# Mutating a minibinder against a calcineurin-like phosphoesterase domain-containing protein

Target sequence: MFITSDLHFMHKRIREFAPEYRPWEDMDHMTEALIEAWNKCATTPGVKMWHLGDFCFGTEEDTRKIASRLQGDITYCVGNHDYSKHREVLAEYGEVVYYDEVKYQKLFFVLSHYPMASWNKQGRGSIMLHGHSHGSFPDEAYGKMLDVGWDAHGKILHFDEIISMMSKRDIVTVDHHKIIKGE

Starting minibinder: RRITLEDVEEFKDYLKENYGMDEEDIEEFASVLEKGIKKGYDYEELFKFIKKNIRDWYLPGLLDKLAERVESK

The two are predicted to dock like this:
Amino acid sequence: MFITSDLHFMHKRIREFAPEYRPWEDMDHMTEALIEAWNKCATTPGVKMWHLGDFCFGTEEDTRKIASRLQGDITYCVGNHDYSKHREVLAEYGEVVYYDEVKYQKLFFVLSHYPMASWNKQGRGSIMLHGHSHGSFPDEAYGKMLDVGWDAHGKILHFDEIISMMSKRDIVTVDHHKIIKGE
Amino acid sequence: RRITLEDVEEFKDYLKENYGMDEEDIEEFASVLEKGIKKGYDYEELFKFIKKNIRDWYLPGLLDKLAERVESK
């Protein structure tokens, strides 16, 4: 099982805004490199893949050209720039949802484009996976929270890697009553 | 060649038809862009103006797409 976010296909400025893990000389090289990275993870049709939003900033046709080349059993979480024409195309090539919950290796994961300050089973050690922030959100302050976006890691993450990273984090709950009262 | 208010109106239709973009996002982008055009801003000034006034820094990338369409006329 693999996950990423905010691949930003067809965005003319993304290599300028987020250069650290986008070293390619132009958008066409970026497109090919990102598709290759995806398909190196999705080696069979049954490999489960998640993309947590903001997939393609091109037209409906651009989105179809890219999405038709991605392998695996895909679930797309909707981001703030996945518009109706994008969502229609993505639904032809995978499942489109706004929120997902996944069990893997007896652990519980909450999946959303946006980071959530409080999430289902947080106090029981569930893991919050998100995108949107391009590596700029202070995930550690929220405990078992991780930005899985390309711009946070420079690669598509396996869930085993995420479990290893989160095993080093404490459970943190955000409770305004407990925090404010301090006792 | 400067981007005109007419270019912006055509681009709004393009975004709706080819992206299915929400009218709220289209108007957010277009309203800031129109203000910059009315101020007489060139392309670089428009980009800086949009980037400063729209906190979603990915929407300013649409200016490049608009400029490309204007150049192809």

Every structure and binding effect described here was predicted by computation, not measured.

## E17->Q + F47->E + Y58->H + E68->Q

In the starting binder, the first parent sequence, F47 lay against target R13 and F17, and Y58 against target F57. E68 formed a salt bridge with target K12, while E17 grazed target K85.

Put simply, this candidate was predicted to stick far less tightly. It had no reliable pose, and no single mutation could be blamed.

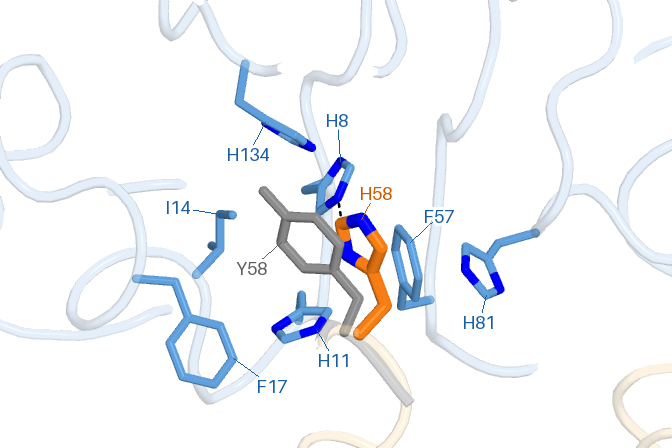
Y58->H near target H11, F57 and H81, with the old side chain gray, the new one orange and target residues blue. Here and below, any dashes link polar atoms that lie close in one sampled model; the description keeps to bonds found in a majority of the models.

## Y58->M

The binder's loop residue Y58 rested on target F57. The predicted effect of methionine here was neutral, and the parent sequence stayed.

M58 reached target H8, H11, I14, H81 and H134, and its backbone hydrogen-bonded to H11. Binder D22 and D25 lost touch with target Y83, which may have offset those gains.

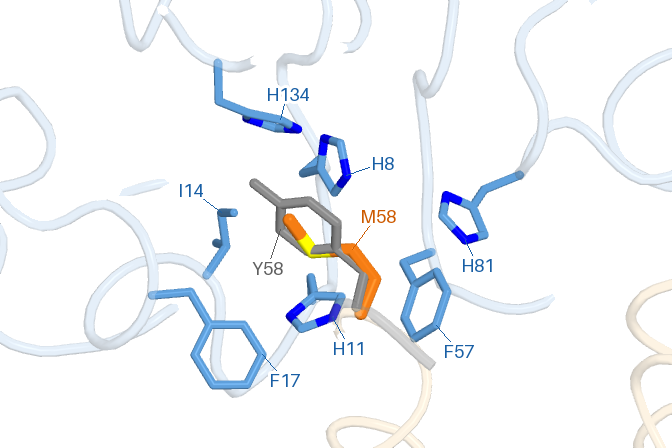
Y58->M among target H8, H11, I14, F57, H81 and H134.

## E68->S

E68, in the binder's fourth helix, paired with target K12. Checked computationally, serine looked like a downgrade and was dropped.

No dependable pose emerged. Serine is short and uncharged, so losing the salt bridge was the likely cost.

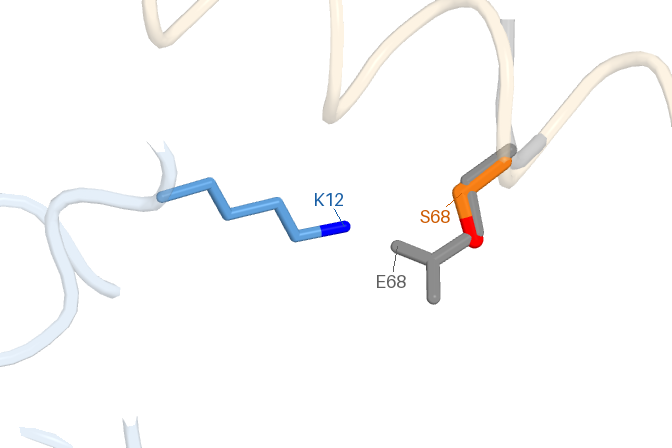
E68->S beside target K12.

## N18->I + D25->I + D56->T + D64->Q

Binder N18 touched target T59 and shared a backbone hydrogen bond with target E60. Binder D25 and D56 hydrogen-bonded to target Y83 and H81, respectively, and D64 formed a salt bridge with target R13.

The outcome for predicted engagement was a large loss, with no trustworthy pose. Removing several interacting carboxylates together may have been too costly.

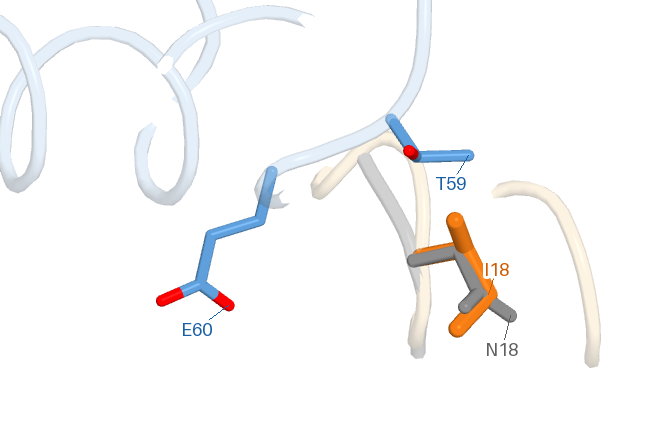
N18->I near target T59 and E60, overlaid on the earlier design's pose.

## L59->V

L59, at the start of the binder's fourth helix, leaned on target H81. Valine was predicted to make the binder stick much less tightly.

The candidate could not be placed with confidence. Shorter and branched near the backbone, valine may have fallen short of H81 or disturbed the helix.

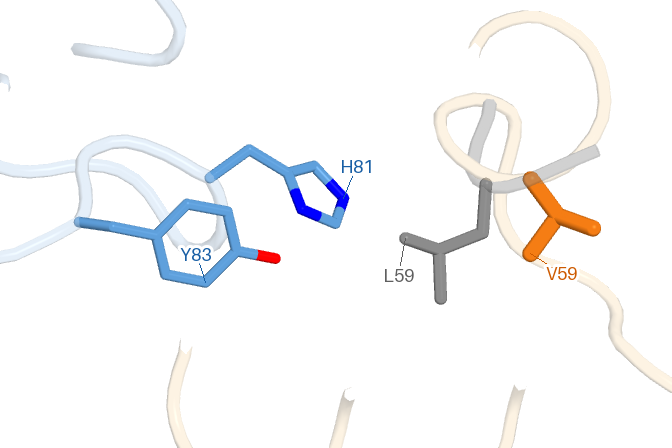
L59->V near target H81 and Y83.

## N18->H

N18, in the binder's first helix, touched target T59 and bonded backbone to backbone with target E60. The computed effect of histidine was favorable, and this candidate became the parent sequence.

H18 kept both interactions. Elsewhere, binder K65 gained a hydrogen bond to the backbone of target M10 and contact with target F57. The binder may have settled differently, since the local contacts did not explain the gain.

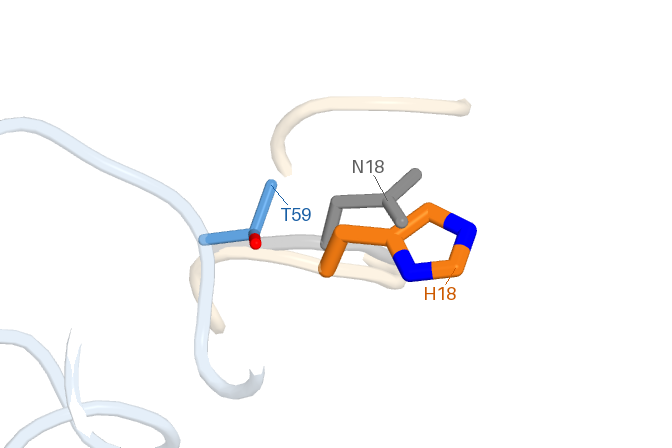
N18->H beside target T59.

## E44->H + F47->D + W57->L + D64->W

Binder W57 lay against target I14, F17, A18 and H134, with its backbone bonded to target H11. Binder F47, D64 and, faintly, E44 met target R13.

In the model, this looked like a severe downgrade, without a credible pose. Losing two aromatic side chains and the D64 salt bridge could each have contributed.

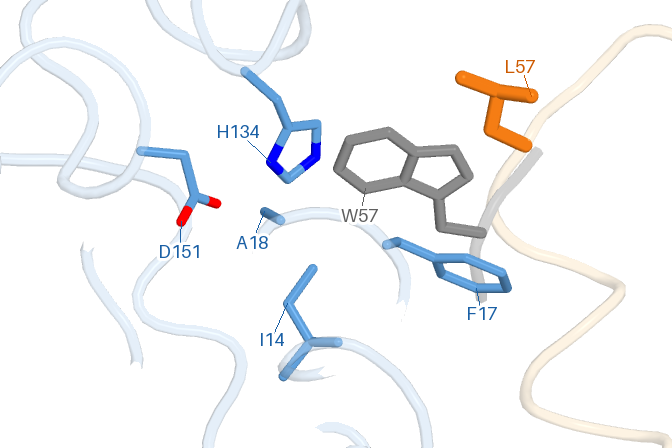
W57->L near target I14, F17, A18 and H134.

## E44->D + G61->S + L62->F + E68->P

Binder E44 brushed target R13, and G61 brushed target H11 and F57. Binder L62 rested on that same F57, and E68 paired with target K12.

Predicted engagement fell sharply, leaving the pose uncertain. Proline removed the charge at 68 and could have disrupted the helix, though its effect was not isolated.

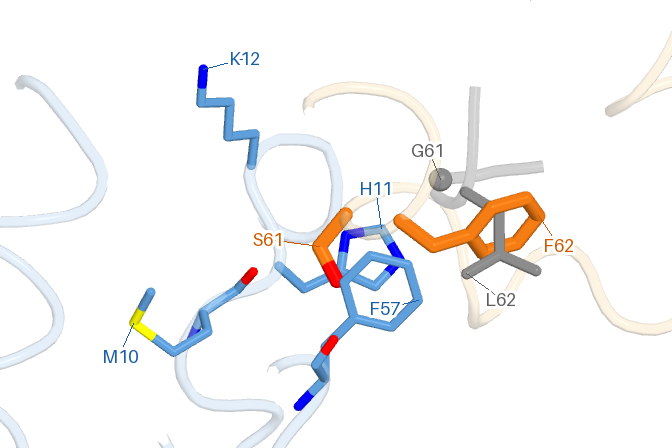
G61->S + L62->F near target H11, K12 and F57, overlaid on the earlier design's pose.

## E17->D + F47->S + K51->H + L62->I

Binder F47, K51 and L62 touched target R13, F17 and F57, respectively. Binder E17 only skimmed target E60 and K85.

This binder was expected to hold on far less tightly, and it found no convincing pose. Serine offered little surface to R13, one of several possible causes.

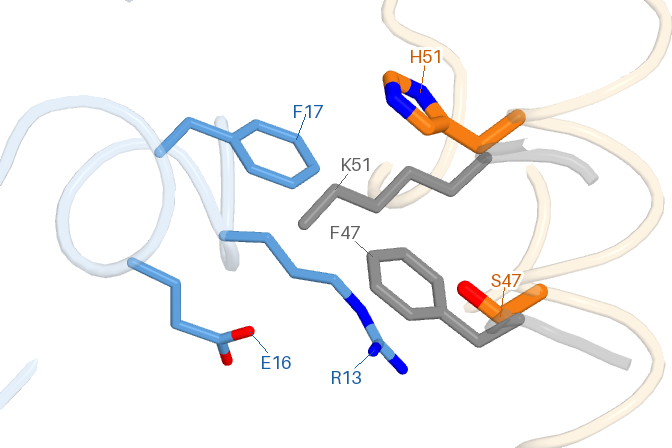
F47->S + K51->H near target R13, E16 and F17.

## Y58->M

In the parent sequence carrying H18, Y58 contacted target F57, H81 and Y83. The predicted effect was again neutral, and the mutation was not kept.

M58 met target H8, H11, I14 and H81 and bonded through its backbone to H11. Binder D25 let go of target Y83, and K51 of target F17, suggesting another even trade.

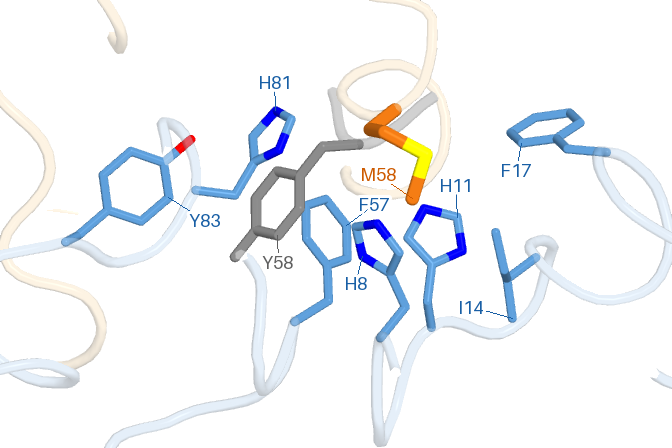
Y58->M among target H8, H11, I14, F57, H81 and Y83.

## Y19->L + E44->R + K51->N + L62->M

Binder Y19 nestled against target G58, T59 and H86 and hydrogen-bonded to the backbones of target F57 and K85. Binder E44 grazed target R13, K51 touched target F17, and L62 met target F57.

Computationally, this looked like a major downgrade, with no reliable pose. Losing the well-connected ring and hydroxyl of Y19 was a plausible but unproven cause.

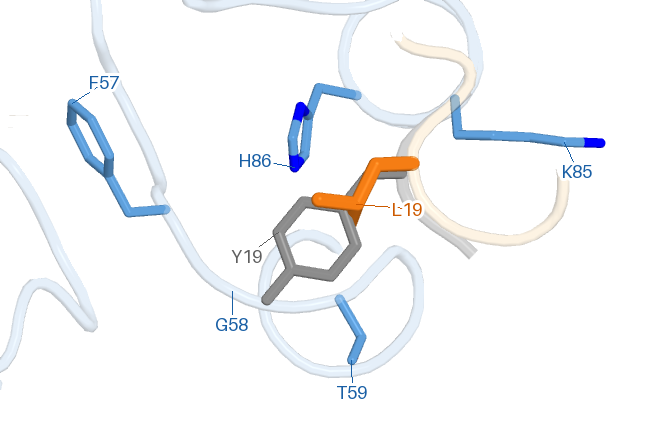
Y19->L near target F57, G58, T59, K85 and H86.

## E17->K + K35->E + W57->P + Y58->M

Binder W57 covered target I14, F17, A18 and H134 and bonded to target H11, while Y58 met target F57, H81 and Y83. Binder E17 hardly reached target E60 and K85, and K35 had no lasting contact.

The outcome for predicted engagement was an improvement, and all four mutations entered the parent sequence.

P57 touched only target F17. M58 took over the backbone bond to target H11 and lay against target H8, H11, I14, F17 and H81. Binder H18 gained a hydrogen bond to target E60, and Y14 reached target T59. Methionine alone had been neutral, so its partners probably mattered; proline may have shaped the loop or made room for it.

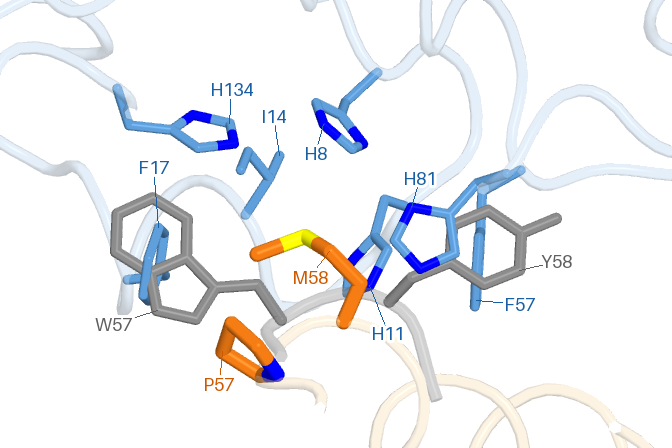
Y58->M + W57->P among target H8, H11, I14, F17, H81 and H134.

## M21->Y + F47->Y + P57->K + L59->H

Binder M21, F47 and P57 rested on target Y83, R13 and F17, respectively. L59 now only brushed target F57, H81 and Y83.

Together, these mutations were predicted to loosen binding greatly, and no pose was dependable. Added bulk at 21 or polar residues at 57 and 59 might have been responsible.

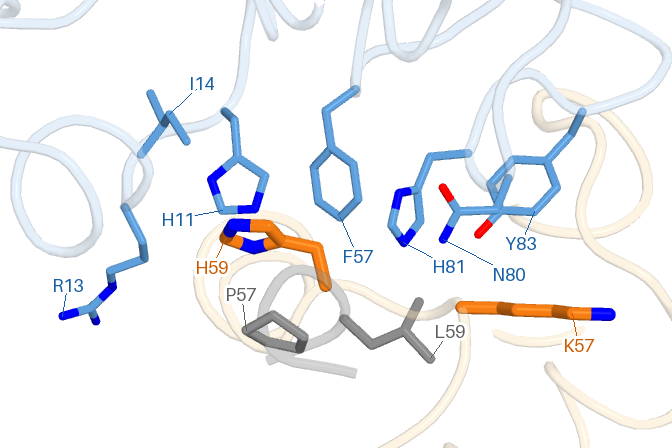
L59->H + P57->K near target H11, I14, F57, H81 and Y83, overlaid on the earlier design's pose.

## K17->V + D56->Y + P57->L + D64->K

Binder K17 grazed target K85, D56 hydrogen-bonded to target H81, and P57 touched target F17. Binder D64 lay against target K12 and R13, forming a salt bridge with the latter.

The modelled effect was strongly unfavorable, and the pose unresolved. Lysine at 64 would have faced two positive charges, so repulsion may have played a part.

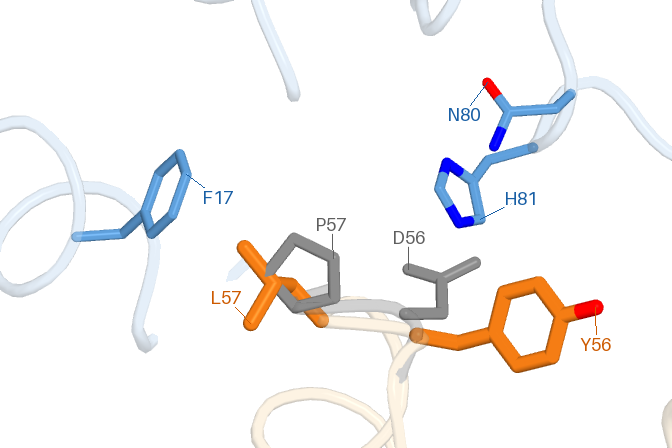
P57->L + D56->Y near target F17, N80 and H81, overlaid on the earlier design's pose.

## M21->W

M21, in the loop after the binder's first helix, lay against target Y83. In simulation, tryptophan looked like a steep downgrade.

No credible pose remained. The large, rigid ring probably could not fit where flexible methionine had, which could also explain the loss in the candidate carrying Y21.

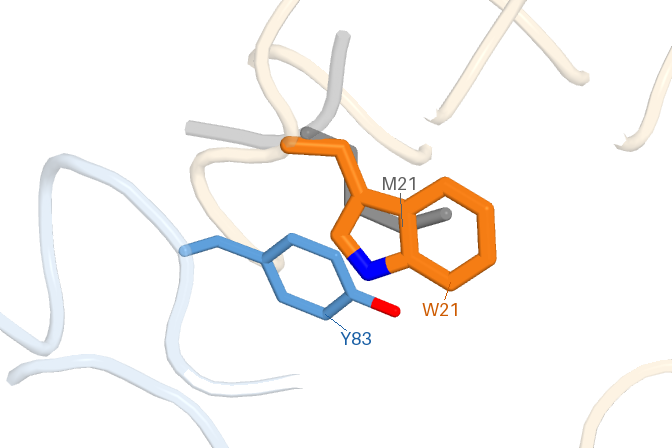
M21->W beside target Y83.

## Y14->F + Y43->M + F47->M + L62->M

Binder Y14 touched target T59, and L62 touched target F57. Binder F47 and, lightly, Y43 met target R13.

Predicted engagement was essentially unchanged, so the parent sequence stood. F14, M47 and M62 kept their partners, while M43 made no steady contact. These sites apparently tolerated other hydrophobic side chains.

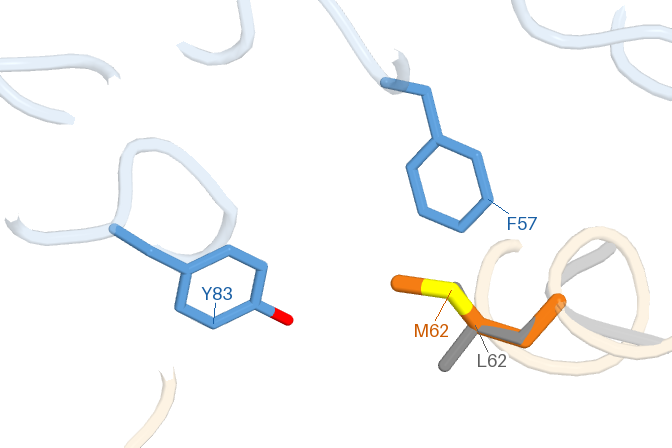
L62->M near target F57 and Y83.

## D22->P + K38->R + F47->Y + G61->V

Binder D22 and K38 had no persistent target contacts. Binder F47 rested on target R13, and G61 skimmed target H11, R13 and F57.

This candidate was predicted to stick more tightly, and it became the parent sequence.

V61 fitted against target H11, K12, R13 and F57, seemingly filling space that glycine had left empty. Y47 kept target R13 and hydrogen-bonded to target E16, which also gained a salt bridge from binder K51. P22 met target Y83, while R38 stayed clear. Credit could not be divided, and Y47 had also appeared in a much poorer candidate.

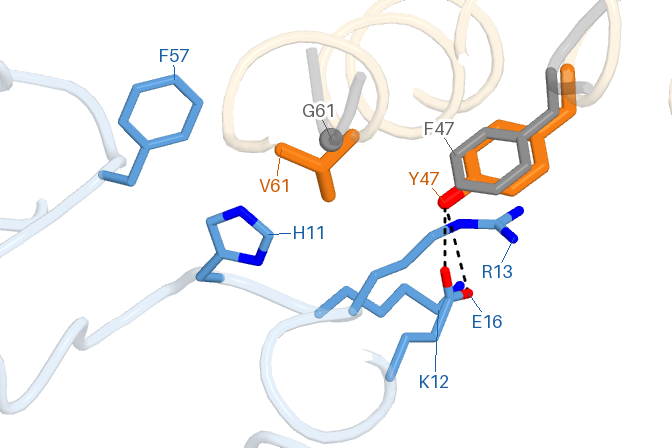
G61->V + F47->Y near target H11, K12, R13, E16 and F57.

## Y19->Q + D56->E + M58->L + L59->S

Binder Y19 contacted target G58, T59, Y83, K85 and H86, and M58 sat among target H8, H11, I14, F17, H81 and H134. Binder D56 bonded to target H81, and L59 brushed target F57 and Y83.

The computed effect was heavily unfavorable, with no trustworthy pose. Altering two extensively engaged residues at once was a likely reason.

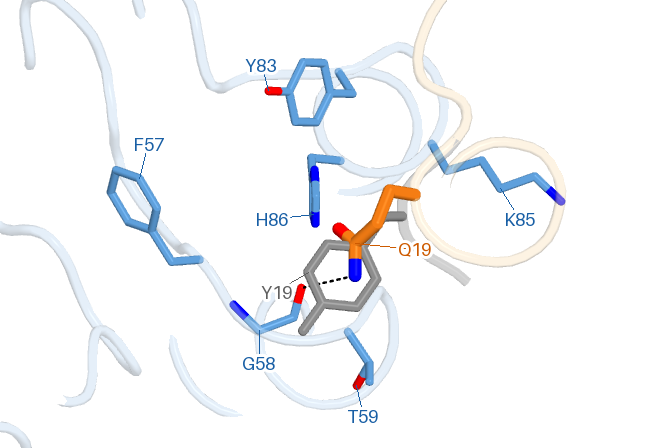
Y19->Q near target F57, G58, T59, Y83, K85 and H86.

## The resulting design and what the target wants

The best design carried E17->K + N18->H + D22->P + K35->E + K38->R + F47->Y + W57->P + Y58->M + G61->V. It had a confidently modelled interface and was predicted to bind far better than the start.

Final sequence: RRITLEDVEEFKDYLKKHYGMPEEDIEEFASVLEEGIRKGYDYEELYKFIKKNIRDPMLPVLLDKLAERVESK

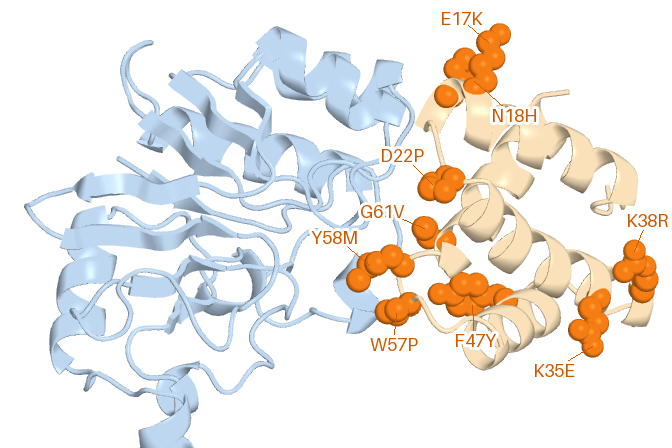
The whole final complex, with the target pale blue, the binder pale orange and side chains that differ from the start as orange spheres.

The predictions favored a binder covering two neighboring patches. At target T59, E60 and Y83 through H86, they favored binder H18 and aromatic Y19, followed by G20, flexible M21 and P22. Around target H11, I14, F17, F57 and H81, they favored hydrogen-bonding D56, the P57 and M58 pair, leucine at 59, compact V61 and a hydrophobic residue at 62, with K65 bonding to the target backbone.

Complementary polar groups completed the modelled interface: binder D64 and E68 faced target R13 and K12, while binder Y47 and K51 faced target E16.

The clearest things to avoid, each predicted to hurt on its own, were tryptophan at 21, valine at 59 and serine at 68. Replacing Y19, D56 or D64 also accompanied large predicted losses, but always alongside other mutations, so those warnings were less certain.